The target was a DUF4157 domain-containing protein from Bacteroidales, possibly just one domain of it. The site lay mostly on loops rich in arginine and lysine, beside a patch of aromatic side chains.

Target sequence: MKVYFSRFVPFRPFIAINLLGWIVVRSDHRGKVDEFLIRHEKIHTAQMRELLYVGFYLIYAVEWLVRRIAGGAGAYWRIGFEREAYAYQSQPSYLQERKHFAWLSYWRGR

Starting antibody Fv: VH: QVQLVQSGAEVKKPGSSVKVSCKASGYTFDDFSMNWVRQAPGQGLEWMGEILTFFGRRYYNEKFKAKATITADKSTSTAYMELSSLRSEDTAVYYCARYGDGPYYVMQYWGQGTTVTVSS VL: DIQMTQSPSSLSASVGDRVTITCRASQDIDDLLNWYQQKPGKAPKLLIYYDDNLESGVPSRFSGSGSGTDFTFTISSLQPEDIATYFCQQHDGITYTFGGGTKVEIK

Predicted starting complex, target first:
Amino acid sequence: MKVYFSRFVPFRPFIAINLLGWIVVRSDHRGKVDEFLIRHEKIHTAQMRELLYVGFYLIYAVEWLVRRIAGGAGAYWRIGFEREAYAYQSQPSYLQERKHFAWLSYWRGR
Amino acid sequence: QVQLVQSGAEVKKPGSSVKVSCKASGYTFDDFSMNWVRQAPGQGLEWMGEILTFFGRRYYNEKFKAKATITADKSTSTAYMELSSLRSEDTAVYYCARYGDGPYYVMQYWGQGTTVTVSS
Amino acid sequence: DIQMTQSPSSLSASVGDRVTITCRASQDIDDLLNWYQQKPGKAPKLLIYYDDNLESGVPSRFSGSGSGTDFTFTISSLQPEDIATYFCQQHDGITYTFGGGTKVEIK
Repeated sequence: MKVYFSRFVPFRPFIAINLLGWIVVRSDHRGKVDEFLIRHEKIHTAQMRELLYVGFYLIYAVEWLVRRIAGGAGAYWRIGFEREAYAYQSQPSYLQERKHFAWLSYWRGR
Repeated sequence: QVQLVQSGAEVKKPGSSVKVSCKASGYTFDDFSMNWVRQAPGQGLEWMGEILTFFGRRYYNEKFKAKATITADKSTSTAYMELSSLRSEDTAVYYCARYGDGPYYVMQYWGQGTTVTVSS
Repeated sequence: DIQMTQSPSSLSASVGDRVTITCRASQDIDDLLNWYQQKPGKAPKLLIYYDDNLESGVPSRFSGSGSGTDFTFTISSLQPEDIATYFCQQHDGITYTFGGGTKVEIK
């Protein structure tokens, strides 16, 4: 796992982003890196591997747009990828036990 | 037109608590963290903590972790800081502050300050 | 924790004088240092961010320089409206630390 620091990315309100399995953290917020943030981004890496990386970003963008149109503000919190990541970021063994495409179960929930 | 308007001055007795509010306007509240800074009489500035309003995560200066509780209400675009078990050394002006609009995280916008006086 | 040592604690100068204030960090903070002006009874006002970037609307007589541990704030020609206390502030990505302040007065 590689963590990089940048002064410019990601943009507000985010302090970390997963770029093709590389975790980029705002340098002016590096003290906010903890095990939960790291596990959250590792769950995204697992999601990316299932979707050949580019597929993750395309699906993420489409789902964000759909959620934004359907429900307005708060679309981020309804993204299936994010819901999986938040649900399990506090479980140390989750990545060893994770089932493939676990994020799909959140697409049926409203 | 970013504005941070804080609640009025408070006079409190030792052992009580106080909740200072900071109402934000002129921007999307969730896009920016809210910081709290104090200034004791005749003293410098001390950063107390911040709340990442989008996530609801709070970060504290260790010095104030047991004293202060920082919260936010997204529906009213208002941040709060509650000080517990007040003592005379908690007498200070308390500011809320927001980062600037650019890519740099610097405190460009400040509330007018709330004077909290603790006297027995 | 990173400590900021700001000097001098106060100074008096004549209108038109060049004024220099320094801040020293206890460890390397790259260029993550900001400068604020505070007039009595007022909230601090950001002047310079990330060492040498002048905030919009701030007069060009204000400048900053330095890197690593030693930083300098300069007023090239002191004006009467510059009477204030000036603070440096570091942002190391973990906490924020302010210098003790420098009170600037006109002789």

Every effect on binding described here was computed rather than measured, judged from how a structure prediction model rated the interface, and the structures were predictions too. Numbering ran sequentially along each chain. Binder residues are marked VH or VL, and unmarked residues are the target's.

## Step 1: Three loops together

We began with VH leucine 52 to phenylalanine, VL aspartate 31 to glutamate, VL glycine 93 to leucine and VL isoleucine 94 to asparagine. The old leucine touched Ile15 and Lys32, the aspartate paired with Arg7, the glycine made backbone hydrogen bonds with Arg30 and Gly31, and the isoleucine rested on Gly31.

The variant was predicted to bind much more weakly. It could not be placed reliably, so no new contacts explained the loss.

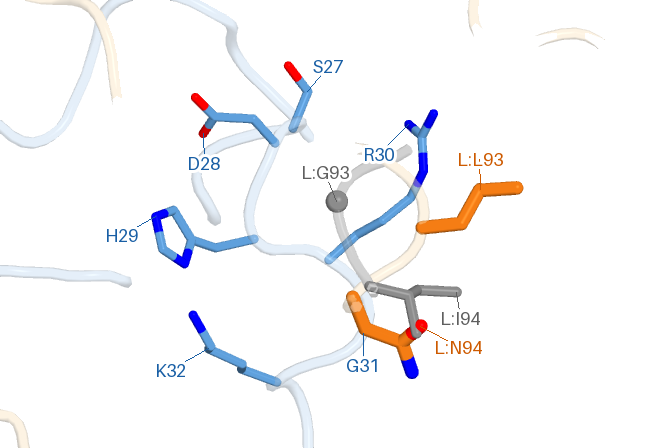
VL glycine 93 to leucine and isoleucine 94 to asparagine, with old side chains gray, new ones orange and target residues Ser27 to Lys32 blue. Dashes in these pictures mark polar contacts in a single prediction; some don't hold up in repeat predictions, and the text doesn't count them.

## Step 2: CDR-H2 and CDR-H3

Next, in VH, came leucine 52 to isoleucine, glycine 100 to aspartate, tyrosine 104 to serine and tyrosine 105 to arginine. The leucine met Ile15 and Lys32, and the glycine's backbone bonded to Arg12. VH Tyr104 grazed the site, while VH Tyr105 lay against Arg12, Arg26, Asp28 and His29.

Predicted binding was far worse, with no dependable geometry. An arginine placed beside two target arginines may have been repelled.

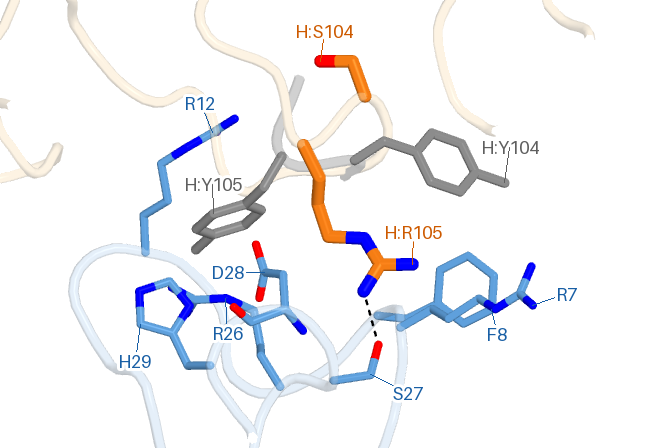
VH tyrosine 105 to arginine and tyrosine 104 to serine, near Arg12, Arg26 and Asp28.

## Step 3: Two tyrosines

This step changed VH tyrosine 99 to aspartate and VH tyrosine 104 to phenylalanine. The first had brushed Arg12 and His29, the second Phe8, Arg12 and Arg26.

Together they were predicted to destabilize the complex greatly. The placement was uncertain, and such faint original contacts offered no explanation.

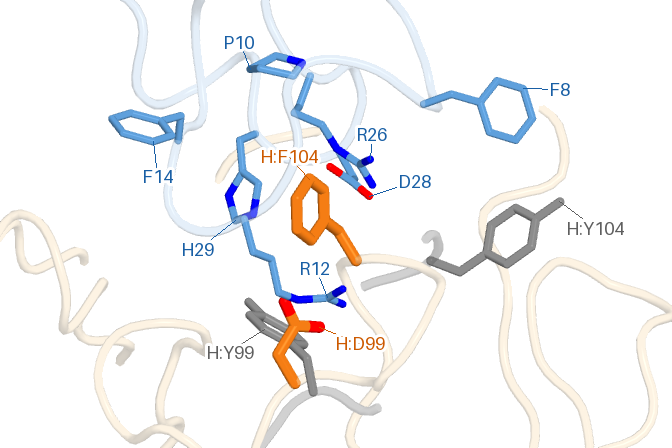
VH tyrosine 99 to aspartate and tyrosine 104 to phenylalanine, overlaid on the earlier pose near Phe8, Arg12 and Arg26.

## Step 4: Neighbours in CDR-L3

Here the substitutions were VL glycine 93 to serine and VL isoleucine 94 to tyrosine. Both old residues met Gly31, and the glycine also bonded to the Arg30 backbone.

The design was predicted to bind worse, and its contacts were unresolved. Such a close approach between backbones perhaps left little room for larger residues.

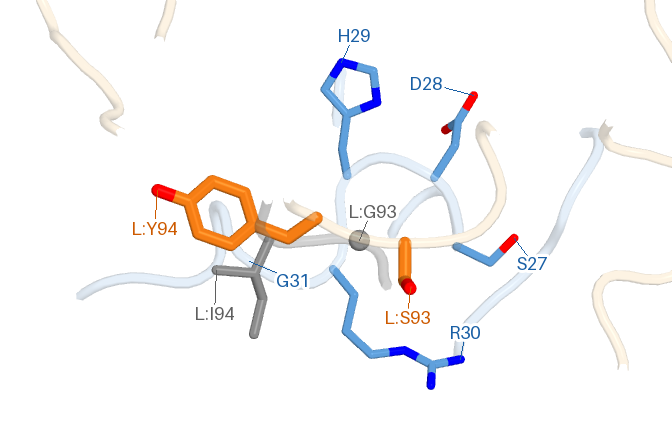
VL glycine 93 to serine and isoleucine 94 to tyrosine, beside Arg30 and Gly31.

## Step 5: Across the VH loops

VH took aspartate 31 to methionine, leucine 52 to aspartate, phenylalanine 55 to asparagine and proline 103 to tyrosine. Originally, the aspartate skimmed Arg12 and Pro13, the leucine touched Ile15 and Lys32, the phenylalanine sat against Phe14, Tyr76 and Trp77, and the proline's backbone bonded to Arg26.

Much weaker binding was predicted, without a trustworthy structure. Putting a charge against hydrophobic Ile15 was one plausible cost.

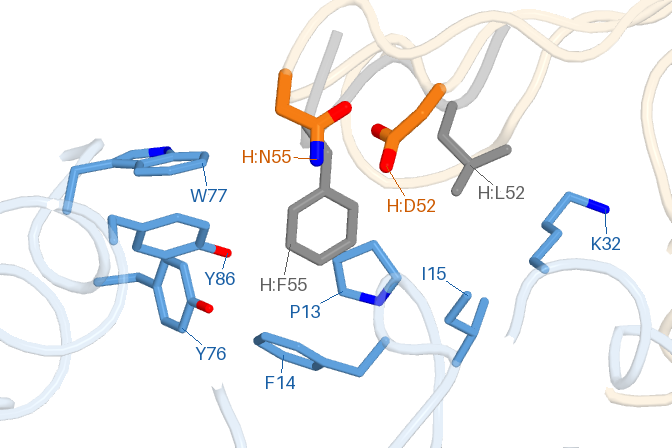
VH phenylalanine 55 to asparagine and leucine 52 to aspartate, overlaid on the earlier pose near Ile15, Lys32 and Trp77.

## Step 6: Around the arginines

We then saw VH phenylalanine 32 to isoleucine, VH tyrosine 104 to glutamate, VL aspartate 31 to serine and VL glycine 93 to isoleucine. The phenylalanine leaned on Arg12, which the tyrosine only grazed. The aspartate paired with Arg7, and the glycine bonded to Arg30 and Gly31.

This combination was predicted to bind far worse and had no clear orientation. Losing the Arg7 salt bridge or crowding the glycine's position could have contributed.

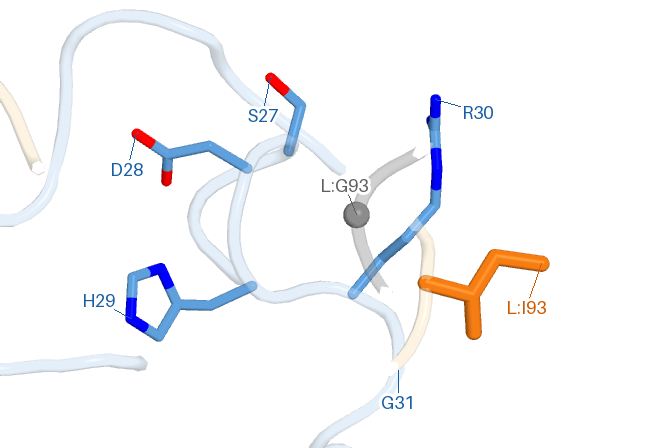
VL glycine 93 to isoleucine, beside Arg30 and Gly31.

## Step 7: VH positions 32 and 103

VH phenylalanine 32 to tyrosine came with VH proline 103 to aspartate. The old residues contacted Arg12 and Arg26, respectively.

The prediction was a greatly destabilized complex of uncertain shape. Proline restricts the backbone, so its removal may have loosened CDR-H3.

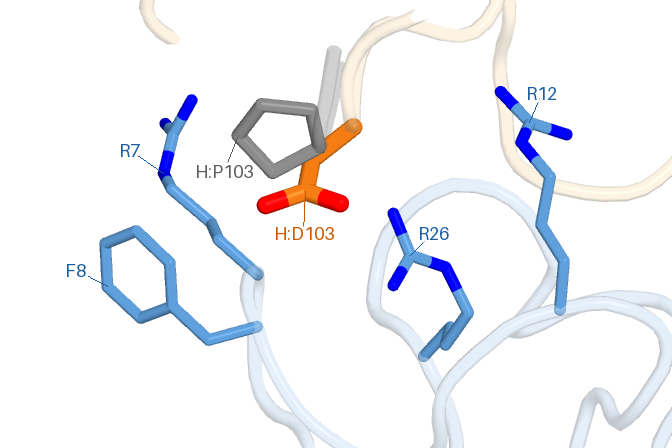
VH proline 103 to aspartate, among Arg7, Phe8, Arg12 and Arg26.

## Step 8: VH aromatics and CDR-L3

This step combined VH phenylalanine 32 to glutamine, VH tyrosine 105 to glutamine, VL aspartate 92 to threonine and VL glycine 93 to alanine. Both rings had lain against Arg12, and both VL residues had backbone bonds to Arg30.

The variant was predicted to bind much more weakly and could not be confidently positioned. Aromatic rings offer arginine a flat surface, and removing two might have been costly.

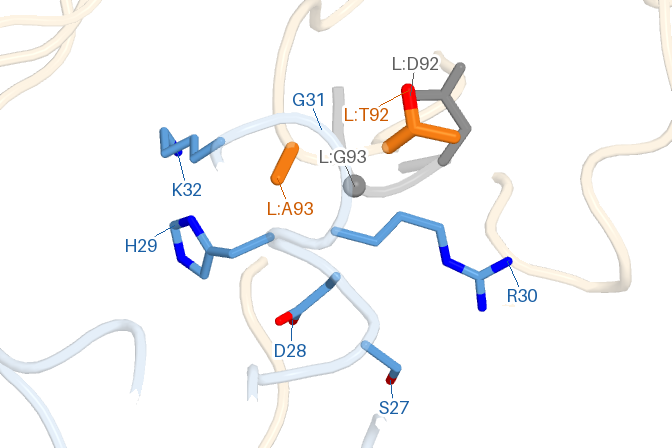
VL glycine 93 to alanine and aspartate 92 to threonine, near Arg30 and Gly31.

## Step 9: Positions on both chains

In VH, aspartate 30 to isoleucine, phenylalanine 32 to tyrosine and leucine 52 to histidine altered a faint contact with Pro13 and closer ones with Arg12, Ile15 and Lys32. Alongside them, VL histidine 91 to isoleucine replaced a hydrogen-bond partner of the Asp28 backbone.

Computed binding was far worse. No reliable contacts emerged, though isoleucine's side chain could not have supplied that hydrogen bond.

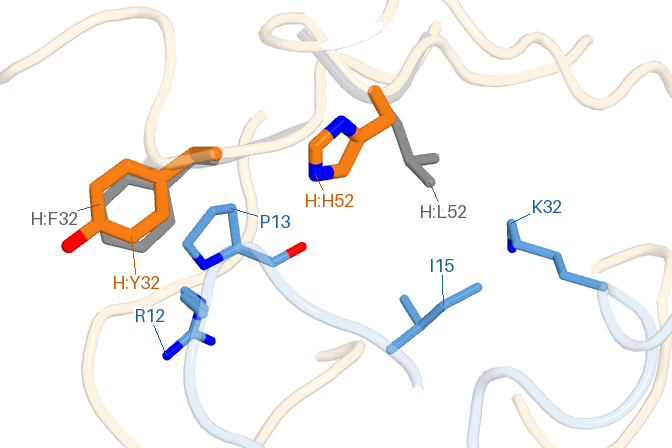
VH leucine 52 to histidine and phenylalanine 32 to tyrosine, overlaid on the earlier pose near Arg12, Ile15 and Lys32.

## Step 10: Two aspartates

Next were VH aspartate 101 to tryptophan and VL aspartate 92 to glutamate, whose backbones had bonded to Arg12 and Arg30, respectively.

The pair was predicted to destabilize the complex severely, leaving its geometry doubtful. A bulky tryptophan may have distorted the loop around Arg12. The starting Fv remained the best design so far.

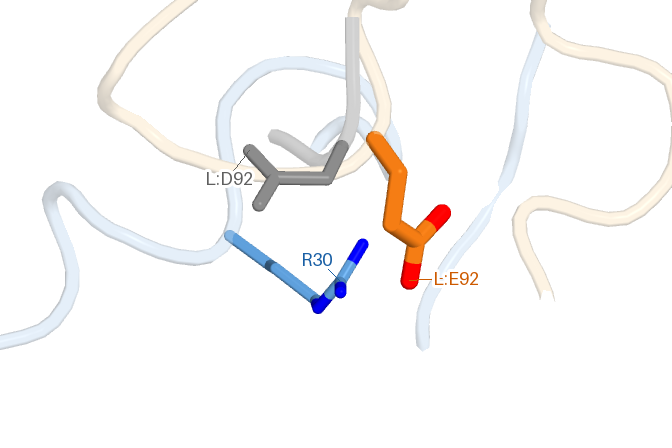
VL aspartate 92 to glutamate, overlaid on the earlier pose beside Arg30.

## Step 11: CDR-H1 and CDR-L3

VH aspartate 31 to methionine was paired with VL aspartate 92 to tyrosine. The first aspartate hardly reached Arg12 and Pro13, and the second held Arg30 through its backbone.

This design was predicted to bind more tightly, and both substitutions were carried forward. The methionine settled against Arg12 and Pro13, and the tyrosine against Arg30. VL Tyr96 gained hydrogen bonds to Lys32 and the Asp28 backbone, although VL Gly93 lost its backbone bonds. Fuller side-chain packing probably helped, but neither substitution was tested alone.

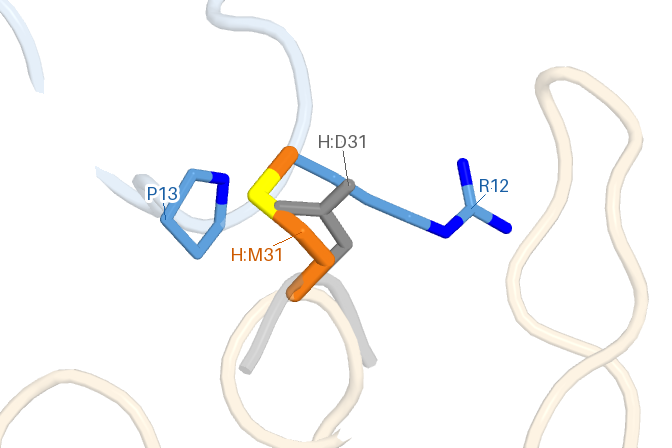
VH aspartate 31 to methionine, beside Arg12 and Pro13.

## Step 12: VH positions 31 and 103

On that background came VH methionine 31 to aspartate and VH proline 103 to phenylalanine. The methionine covered Arg12 and Pro13, and the proline's backbone bonded to Arg26.

Far weaker binding was predicted, with no convincing placement. Reduced packing may have contributed, and every proline replacement had now accompanied a large loss, suggesting a role in loop shape.

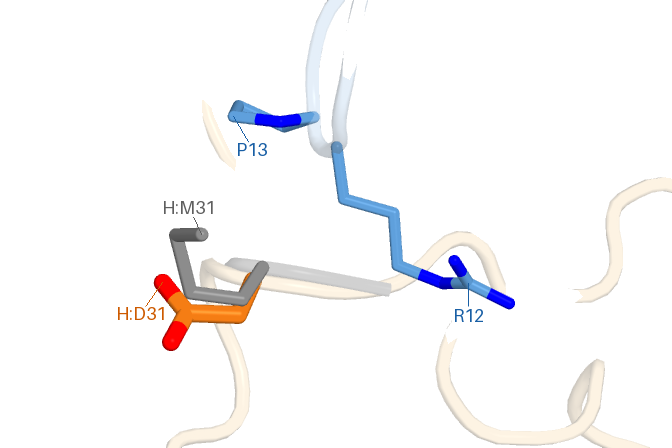
VH methionine 31 to aspartate, overlaid on the earlier pose beside Arg12 and Pro13.

## Step 13: Two hydroxyl groups

Here VH phenylalanine 32 to tyrosine joined VH phenylalanine 55 to tyrosine. The former touched Arg12, the latter Phe14, Tyr76, Trp77 and Tyr86.

Predicted binding was essentially unchanged, so neither was kept. VH Tyr32 stayed on Arg12, while VH Tyr55 lay against Phe14 and Ile15 and bonded to the Ile15 backbone. Those gains may simply have offset the lost aromatic contacts.

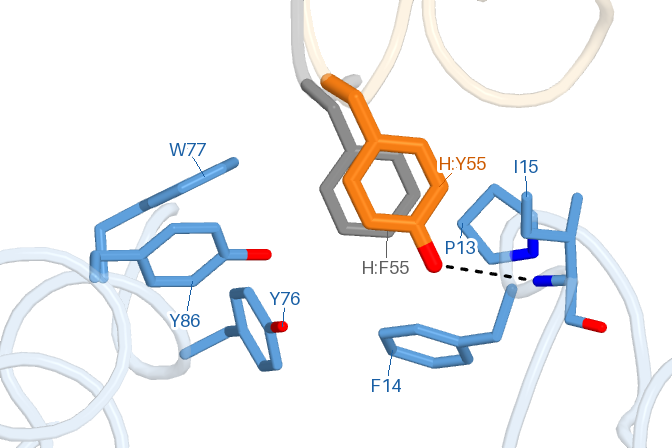
VH phenylalanine 55 to tyrosine, near Phe14, Ile15, Tyr76 and Trp77.

## Step 14: Rearranging charges

The substitutions were VH phenylalanine 55 to aspartate, VH glycine 100 to aspartate, VL aspartate 30 to glutamine and VL tyrosine 96 to aspartate. In order, the old residues engaged the aromatic patch, Arg12, Arg7, and both Asp28 and Lys32.

They were predicted to destabilize the complex greatly, and the new contacts were unclear. Carboxylates probably suited neither the aromatic patch nor the neighbourhood of Asp28.

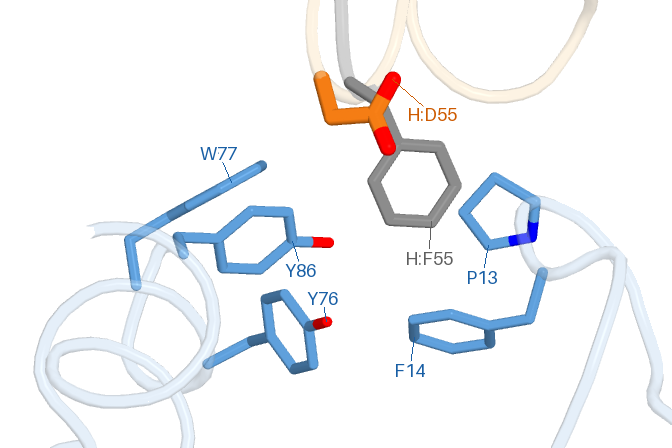
VH phenylalanine 55 to aspartate, near Phe14, Tyr76 and Trp77.

## Step 15: Position 32 in each chain

VH phenylalanine 32 to tyrosine returned, now with VL leucine 32 to phenylalanine. The old phenylalanine rested on Arg12, while the leucine only brushed Ser27 and Asp28.

The result was predicted to bind better and became the best design so far. VH Tyr32 kept the Arg12 contact, and VL Phe32 reached Arg7, Ser27 and Asp28. The larger VL ring seemed the likelier contributor, since it filled out a sparse contact, but its effect was not isolated.

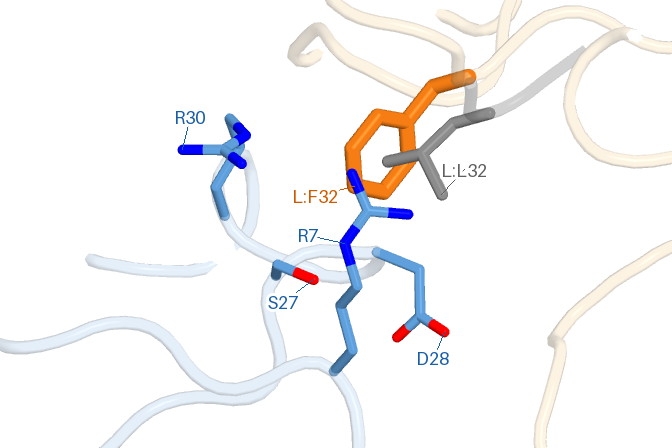
VL leucine 32 to phenylalanine, among Arg7, Ser27, Asp28 and Arg30.

## Step 16: Three aromatics and an isoleucine

VH received phenylalanine 55 to asparagine, tyrosine 99 to glutamate and tyrosine 104 to asparagine, with isoleucine 94 to leucine in VL. The phenylalanine sat against Phe14, Tyr76 and Trp77, and the isoleucine against Gly31. VH Tyr99 skimmed Arg12 and His29, and VH Tyr104 skimmed Asp28.

The set was predicted to stabilize the complex, and all were kept. VH Glu99 formed salt bridges with Arg12 and Arg26 and a hydrogen bond with His29, though it lay near the like charge of Asp28. VH Asn55 retained only Trp77, VH Asn104 grazed Arg7, and VL Leu94 stayed on Gly31. VH Pro103 and VH Tyr105 lost their hold on Arg26.

The new charge pairing plausibly outweighed these losses. The shorter aspartate in step 3 might not have reached the same partners, though both came with other substitutions.

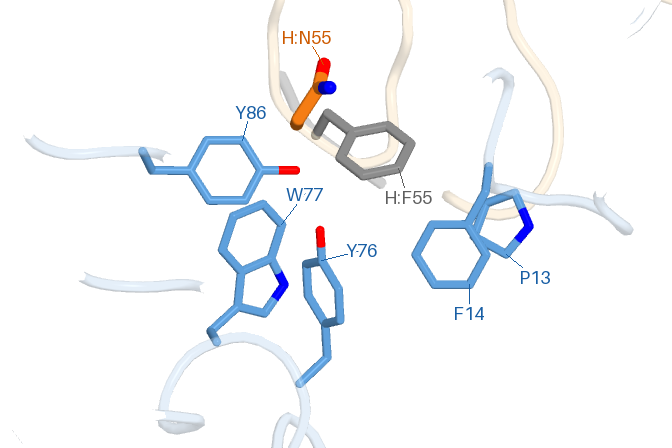
VH phenylalanine 55 to asparagine, near Phe14, Tyr76 and Trp77.

## Step 17: Within CDR-H2

VH leucine 52 to glutamine came with VH asparagine 55 to valine. The leucine touched Ile15 and Lys32, and the asparagine touched Trp77.

The variant was predicted to bind more weakly and was set aside. VH Val55 met Trp77 and Tyr86, but VH Gln52 kept only Ile15. VH Glu50 also stopped packing against Lys32, and VH Asp101 lost its bond to Arg12. Looser packing around Lys32 was one possible cause.

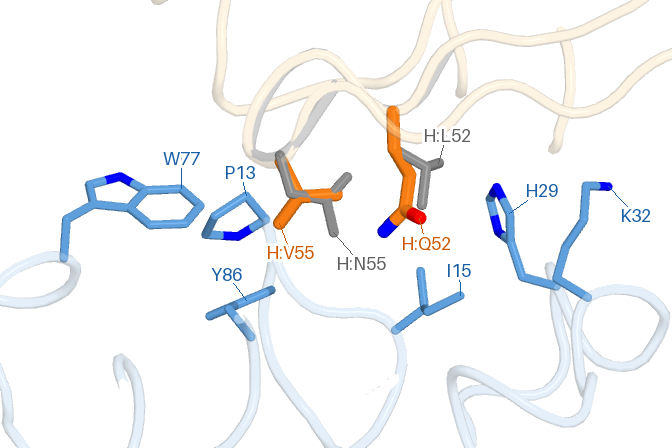
VH leucine 52 to glutamine and asparagine 55 to valine, near Ile15, Lys32, Trp77 and Tyr86.

## What the predictions favored

The best design overall came from step 16: VH: QVQLVQSGAEVKKPGSSVKVSCKASGYTFDMYSMNWVRQAPGQGLEWMGEILTFNGRRYYNEKFKAKATITADKSTSTAYMELSSLRSEDTAVYYCAREGDGPNYVMQYWGQGTTVTVSS VL: DIQMTQSPSSLSASVGDRVTITCRASQDIDDFLNWYQQKPGKAPKLLIYYDDNLESGVPSRFSGSGSGTDFTFTISSLQPEDIATYFCQQHYGLTYTFGGGTKVEIK

It carried Met31, Tyr32, Asn55, Glu99 and Asn104 in VH, and Phe32, Tyr92 and Leu94 in VL. It was predicted to bind far better than the start, with moderate confidence in the modelled interface.

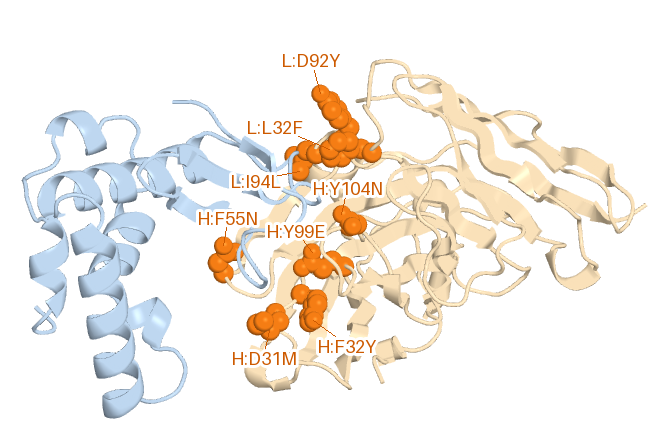
The whole final complex, with the target pale blue, the binder pale orange and side chains that differ from the start as orange spheres.

The predictions favored meeting the target's basic residues with both charge and packing. Acidic side chains at VH Glu99, VH Glu50 and VL Asp31 paired with Arg12 and Arg26, with Lys32, and with Arg7, respectively. VH Met31 and VH Tyr32 lay against Arg12, which the backbone of VH residues 100 to 102 also held, while aromatic rings at VL positions 32 and 92 covered Arg30.

Around these, hydrophobic VH Leu52 met Ile15 and Lys32, VH Phe54 occupied the aromatic patch, VH Arg57 paired with Asp34, and VL Tyr96 bonded to Asp28 and Lys32. VH position 55 was more permissive, accommodating phenylalanine, tyrosine or asparagine.

The predictions argued against replacing VH Leu52, VH Gly100, VH Pro103, VH Tyr105 or VL Gly93, and against placing acids on hydrophobic surfaces, although all these warnings came from combined substitutions. Even at this basic site, added negative charge was favored only in a design where it reached positive partners.